The target is a DUF2384 domain-containing protein from Rhodocyclales.

Target sequence: MTTTTSPLVSKPGSPRAARAKAGTACFMIDSVPISRADPEQRIEILRSGFPADIVTELASSMRWSRDHALAVFRVKRSTAMRKIKTKARLATDESERILSVIDLIEQVQCMVERSGDPSGFDAAAWLAQWLERANPALAGKCPADYLDTNEGIGIVRRLLAQMESGAYA

Starting binder: MSLKEKVIKAYKKAVETQDKEDILRAWELYWKFLEENKGEEGKERREELIEEQVKILREAKRKGKKPSLYFRLAFPEVNILA

Modelled complex:
Amino acid sequence: MTTTTSPLVSKPGSPRAARAKAGTACFMIDSVPISRADPEQRIEILRSGFPADIVTELASSMRWSRDHALAVFRVKRSTAMRKIKTKARLATDESERILSVIDLIEQVQCMVERSGDPSGFDAAAWLAQWLERANPALAGKCPADYLDTNEGIGIVRRLLAQMESGAYA
Amino acid sequence: MSLKEKVIKAYKKAVETQDKEDILRAWELYWKFLEENKGEEGKERREELIEEQVKILREAKRKGKKPSLYFRLAFPEVNILA
């Protein structure tokens, strides 16, 4: 049967890191931060997958080695290198983990912007270090250990929100 | 002066002033300490430092200090425990 490939499945914009402000990475799709894109645009990115080289861009923003980024996103090195070389896209599950981290960076950036003085703050670099620190609210586990499930992502988002409010339970 | 002593000195000033520059200096030293003492081998030393920092923060809070967002971002573990 004829499947229309026009607006619904034709092509999402390719997400890219942008150095728009004071060294803070901003990941954009169609000139909109991906964290603020329409839910349908976000779904299309996940279904199509991020271009594999997003790993390199995100690792740079987080000041991680590429190998460390691959470990966090649970992408095998050989798979990632092949996909980067061939300009292929990541799988949906790999892209979900990457999108979750992009969303966390934006959450931290928004927190600092709301505080009134974002100058000199690098949200991606801060998050990168915080994700790898043992956290007393997690019984000493690292927040990075929770990025593999939607429930775990929700826990990490709540921890960040509690940090902003100062109201720990 | 050891790194631990530098961390505590800068931390005390950041707690007292809540000035962004003091917090950023204390943050740099604290996170350097955590990195140099990462892993299981450094766990006890990290816990001892954090316990001392928690005591200092609790006393400051008792005296009415309200840690800023930058302070809470710099010392996330300490602020959870205090």

Every structure and every effect on binding described here is computed rather than measured.

The first step is Asn79Tyr, in helix 5 of the binder, where the asparagine only grazes the target's Tyr168. Scoring this replacement suggests poorer predicted binding, so the starting design remains the parent sequence. The tyrosine lies against target Gly166 and Tyr168 and hydrogen bonds to the Gly166 backbone. Elsewhere, binder Trp27 picks up target Leu8, and binder Glu77 forms a salt bridge with target Arg133. These added contacts don't explain the decline, which is a useful warning against judging a design by how much it touches.

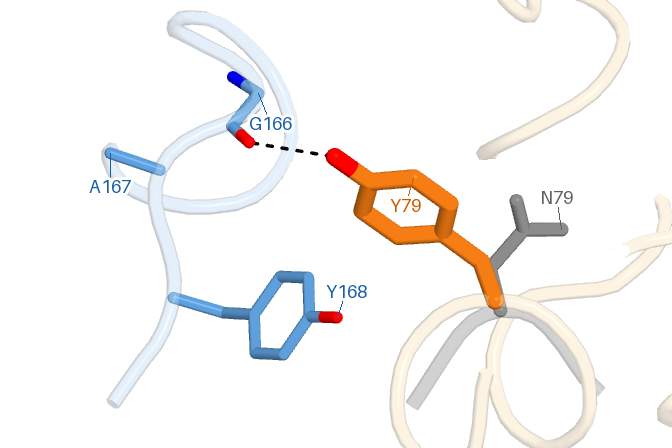
Asn79Tyr beside target Gly166, Ala167 and Tyr168, with the old side chain in gray, the new one in orange and target residues in blue. Throughout, dashed lines are the polar contacts of just the one model drawn; only those that persist from model to model count as bonds in the text.

Next comes Lys20His/Arg72Trp. Binder Lys20, in helix 2, makes a salt bridge with target Asp117 and hydrogen bonds with Ser119, while binder Arg72, in helix 4, hydrogen bonds to the target backbone at Met163 and Glu164 and rests on Gly166. Versus the parent sequence, the pair is predicted to bind far worse and is dropped. The variant has no reliable placement on the target. Both replacements trade a flexible, positively charged hydrogen bond donor for a ring that probably cannot reach the same partners, though either could be responsible.

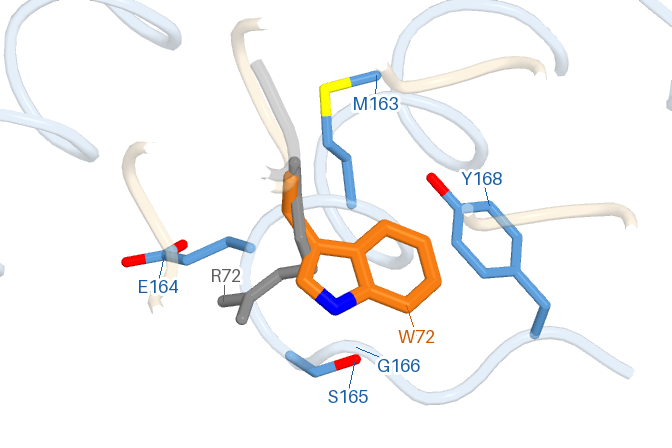
Arg72Trp overlaid on the parent's pose, near target Met163, Glu164, Gly166 and Tyr168.

Glu77Leu changes a helix 5 residue that sits against the target's Pro136. My guess from the prediction is that it greatly weakens binding, and the glutamate stays. No convincing complex emerges. Leucine might seem a natural neighbor for proline, but this target loop also carries Arg133, so the loss of a nearby negative charge may be what matters.

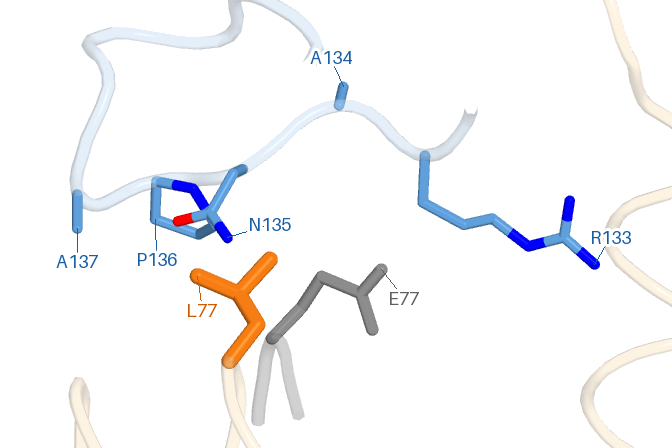
Glu77Leu overlaid on the parent's pose, along the target loop from Arg133 to Ala137.

Leu73Ala/Leu81Met alters two binder leucines. Leu73, in helix 4, nestles among target Phe121, Trp126 and Met163, and its backbone hydrogen bonds to Trp126. Leu81, in helix 5, touches target Pro136. Scoring the pair suggests much poorer predicted binding, and it is discarded. The binding mode is too uncertain to read contacts from. Alanine would plausibly leave a hole in that hydrophobic cluster, although the methionine's share is unknown.

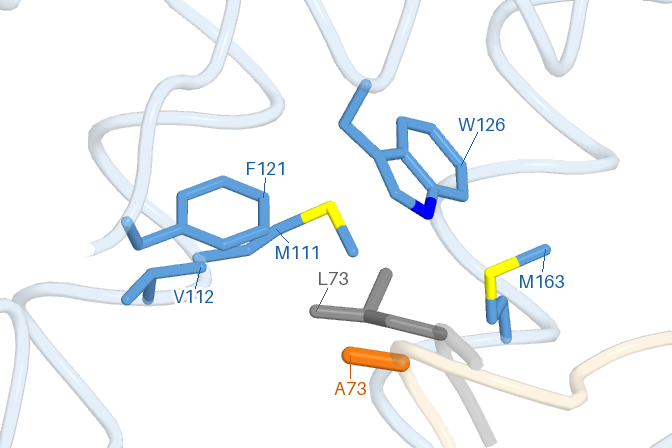
Leu73Ala overlaid on the parent's pose, among target Met111, Val112, Phe121, Trp126 and Met163.

Leu73Met/Glu77Trp revisits the binder leucine facing target Phe121, Trp126 and Met163, together with the glutamate beside target Pro136. Versus the parent sequence, modelled binding is far worse, so neither replacement is kept. Again there is no trustworthy pose. Methionine is hydrophobic but shaped differently from leucine, and tryptophan removes the same charge that Glu77Leu does, which could be enough by itself.

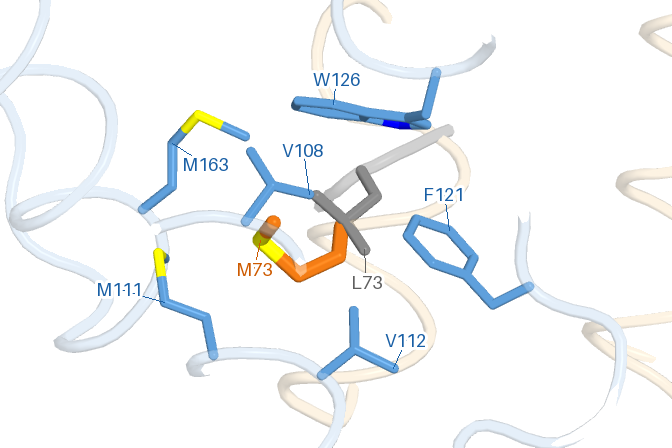
Leu73Met surrounded by target Val108, Met111, Val112, Phe121, Trp126 and Met163.

The next step is Trp31Glu/Ile80His. Binder Trp31, in helix 2, covers target Trp126, Gln129 and Trp130, and binder Ile80, in helix 5, meets target Pro136, Ala137 and Tyr168. Going by the prediction, my guess is that the pair weakens binding, and the parent sequence stands. His80 keeps the isoleucine's partners, whereas Glu31 gives up the tryptophan's packing for a salt bridge with target Arg133. Binder Tyr70 also loses its contact with target Val112 and its hydrogen bond to the Asp117 backbone, and binder Arg72 comes off target Gly166. I suspect a salt bridge is poor compensation for burying an aromatic surface, but the histidine may contribute too.

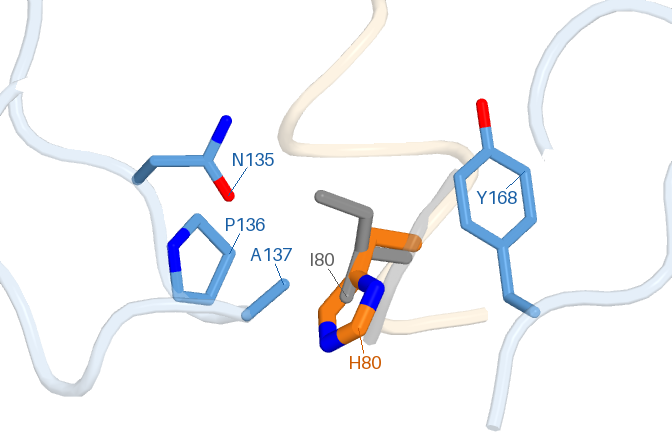
Ile80His next to target Asn135, Pro136, Ala137 and Tyr168.

Asp22Glu/Ile23Val changes two helix 2 residues that have no lasting contact with the target. Scoring suggests essentially unchanged predicted binding, and the pair is not carried forward. The new side chains don't engage the target either, although binder Trp31 now touches target Arg133 and binder Glu77 forms a salt bridge with it. Conservative replacements away from the interface probably disturb little.

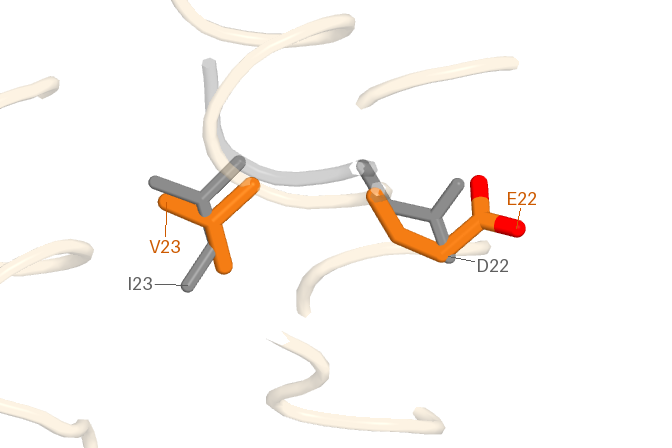
Asp22Glu/Ile23Val on the binder, with no target residue close enough to be drawn.

Ile80Val shortens the binder side chain lying against target Pro136, Ala137 and Tyr168. Versus the parent sequence, it is predicted to bind about equally well, and isoleucine is retained. Valine reaches the same partners, and the salt bridge between binder Glu77 and target Arg133 appears here too. The site seems to accept a slightly smaller branched hydrophobic residue.

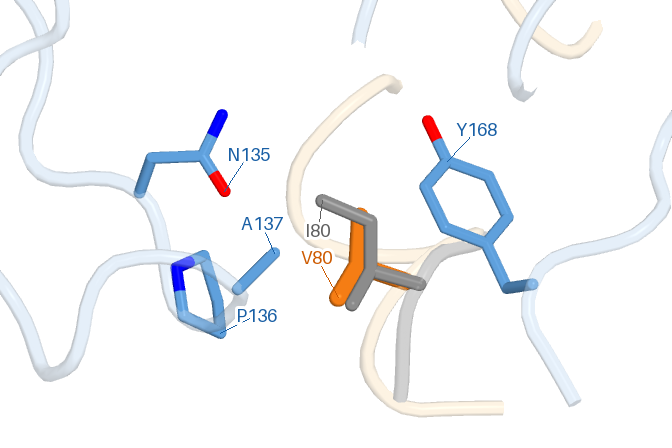
Ile80Val facing target Asn135, Pro136, Ala137 and Tyr168.

Lys20Leu/Leu73Ile replaces the binder lysine bonded to target Asp117 and Ser119, and the leucine set among target Phe121, Trp126 and Met163. My reading of the prediction is that binding weakens sharply, so the pair is set aside. The binder cannot be placed with any certainty. A leucine side chain at position 20 can make none of the lysine's polar bonds, and isoleucine at 73 branches closer to the backbone, which may spoil the fit. This step can't separate the two effects.

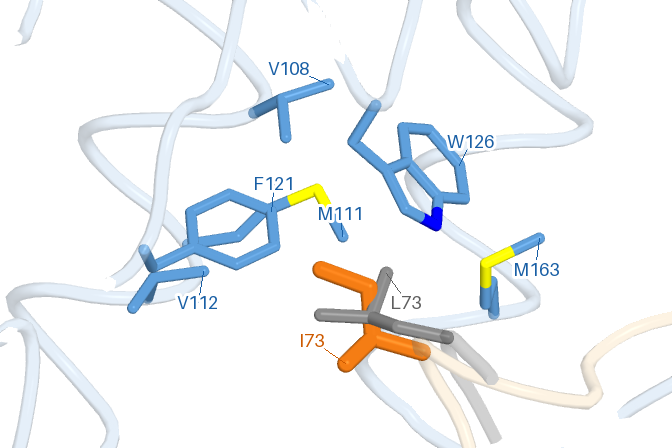
Leu73Ile overlaid on the parent's pose, near target Val108, Met111, Val112, Phe121, Trp126 and Met163.

Lys20Tyr/Arg72Ser returns to the binder's polar links with target Asp117 and Ser119 at one site and the Met163 and Glu164 backbone at the other. Scoring points to much poorer predicted binding, and the parent sequence is unchanged. No dependable arrangement of the complex is found. Both new residues can hydrogen bond, but neither is charged and serine is much shorter than arginine, so charge or reach is probably needed at one or both positions.

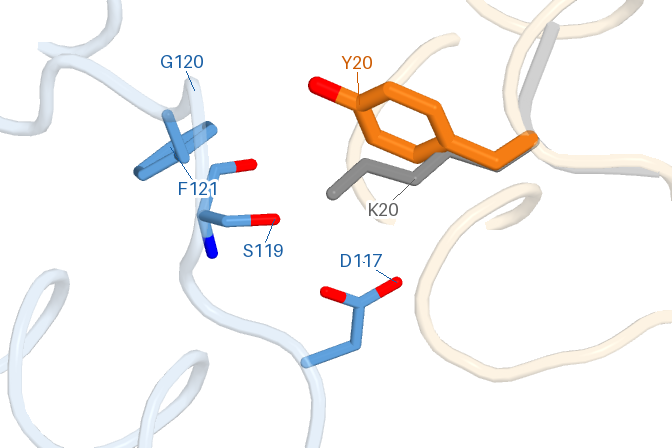
Lys20Tyr overlaid on the parent's pose, beside target Asp117, Ser119, Gly120 and Phe121.

In Trp27Met/Glu44Arg, the helix 2 tryptophan leans on target Trp126, while the helix 3 glutamate has no regular partner on the target. Versus the parent sequence, this variant is predicted to bind better, and it becomes the new parent sequence. Met27 only brushes Trp126, and Arg44 makes no persistent contact. Binder Leu69 gains target Glu164, binder Ile80 loses target Ala137, and binder Lys20 stops packing against target Asp117 while keeping the salt bridge. Those shifts don't obviously explain the gain. A slimmer residue at 27 might let the helices settle better, or the charge reversal at 44 might help, but neither is tested alone.

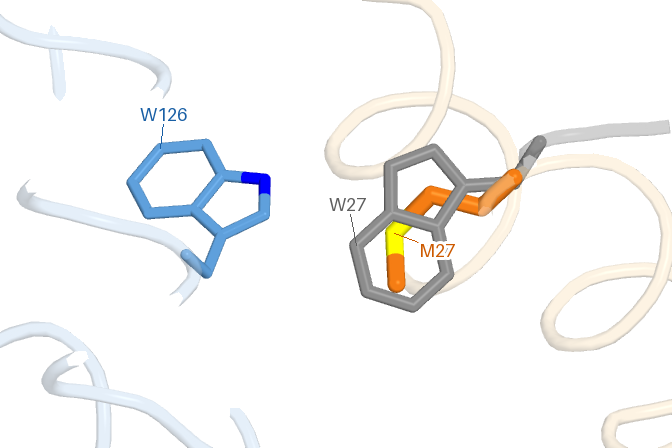
Trp27Met next to target Trp126.

Lys20Arg keeps the positive charge at a binder position that now has a salt bridge with target Asp117, hydrogen bonds to the backbones of Asp117 and Ser119, and a hydrogen bond to the Ser119 side chain. My guess from the computed result is that it weakens binding, so lysine stays. Arginine preserves the salt bridge and backbone bonds but loses the bond to the serine side chain. Charge alone seems insufficient here, and lysine's compact amino group may fit this loop better than a broad guanidinium group.

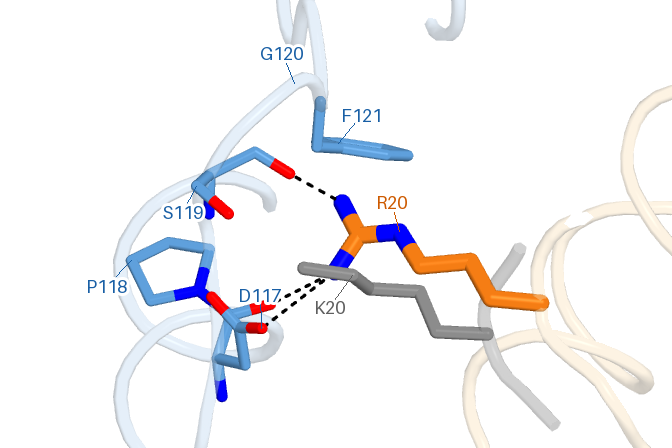
Lys20Arg at the target loop running from Asp117 to Phe121.

Glu77Leu is now tried in the updated parent sequence, where the glutamate both touches target Pro136 and forms a salt bridge with Arg133. Scoring suggests far poorer predicted binding, and the replacement is rejected. As before, the complex has no well-defined pose. The same result in two backgrounds strengthens the inference that this position needs an acidic side chain near the target's arginine.

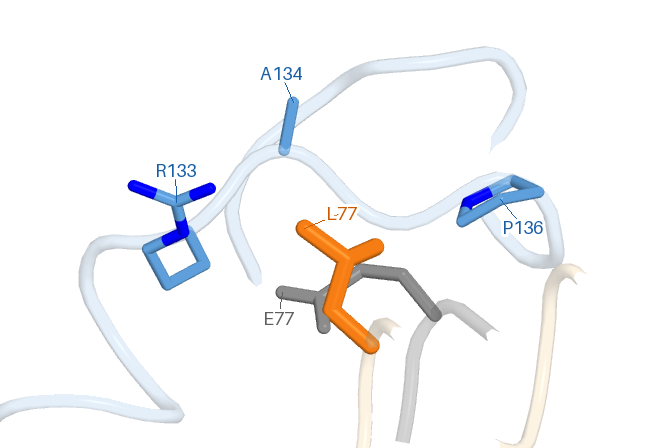
Glu77Leu beside target Arg133, Ala134 and Pro136.

Phe71Asn changes a helix 4 residue that makes no sustained contact with the target, although its binder neighbors Tyr70 and Arg72 do. Versus the parent sequence, it is expected to bind better, and it is carried forward with Trp27Met/Glu44Arg. Asn71 also stays off the target. Binder Leu69 gains contact with target Val112 and lets go of Glu164, and binder Asn79 settles against target Tyr168. The effect is presumably indirect, perhaps because removing a bulky ring changes how helices 4 and 5 sit.

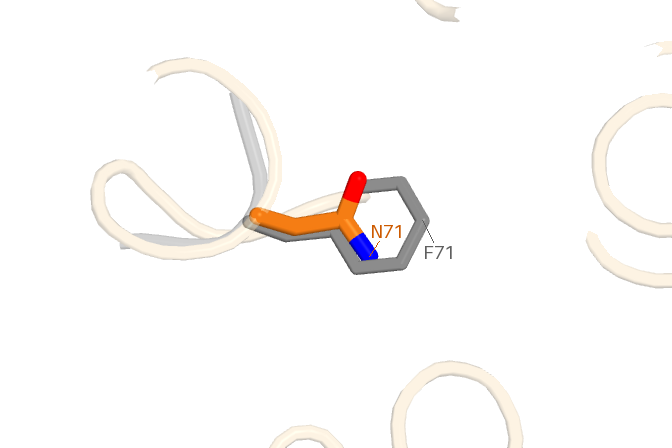
Phe71Asn on the binder, with no target residue near enough to be shown.

Lys20Glu/Tyr30Arg makes two replacements in helix 2, where the lysine bonds to target Asp117 and Ser119 and the tyrosine just skims target Arg133. My guess, based on the prediction, is that the pair severely weakens binding, and it is not adopted. There is no credible pose to inspect. Glutamate at 20 would probably repel Asp117, and arginine at 30 could likewise repel Arg133, so either may be at fault.

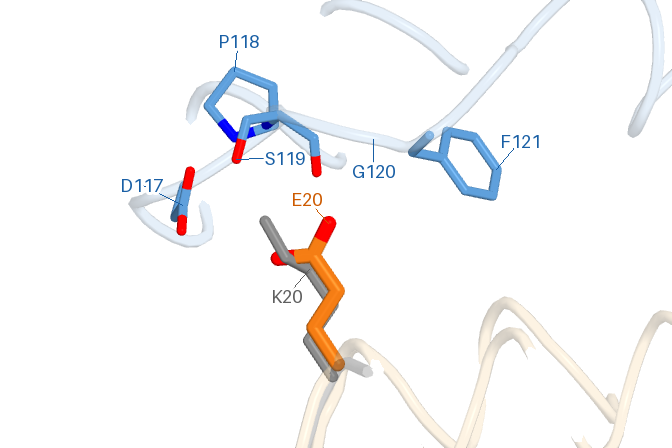
Lys20Glu overlaid on the parent's pose, by target Asp117, Pro118, Ser119, Gly120 and Phe121.

The best design overall is the starting binder with Trp27Met/Glu44Arg/Phe71Asn. It is predicted to bind better than the start, and its interface is modelled with confidence.

Final binder: MSLKEKVIKAYKKAVETQDKEDILRAMELYWKFLEENKGEEGKRRREELIEEQVKILREAKRKGKKPSLYNRLAFPEVNILA

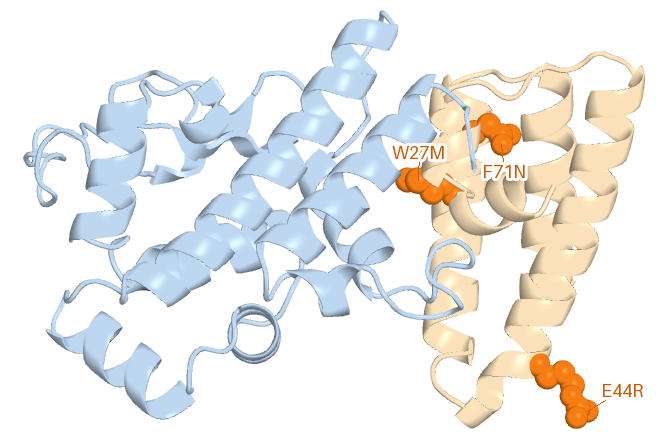
The final complex, with the target in pale blue, the binder in pale orange and the side chains of Trp27Met/Glu44Arg/Phe71Asn as orange spheres.

Against this target, the predictions favor a hydrophobic center with specific polar contacts around it. In the center, binder Leu69, Tyr70 and Leu73 cover target Met111, Val112, Phe121 and Trp126. Binder Trp31 lies over target Ala125, Trp126 and Gln129, and binder Pro76 meets target Trp130, Arg133 and Met163. Leucine at 73 and a large aromatic at 31 look safest, though both are only ever replaced alongside another residue. Binder Ile80 and Leu81 extend the packing to target Pro136, and valine serves about as well at 80.

Around that center, the predictions favor lysine at binder position 20 for target Asp117 and Ser119, and glutamate at 77 for target Arg133, both backed by single replacements. Arginine at 72, which bonds to the target backbone at Met163 and Glu164, also looks worth keeping, on the evidence of paired replacements. The things to avoid are removing or reversing those charges, assuming arginine can stand in for Lys20, and putting tyrosine at 79. The predicted gains come from positions that end up with little or no target contact, so the favored approach is to preserve the main contacts and vary the residues around them.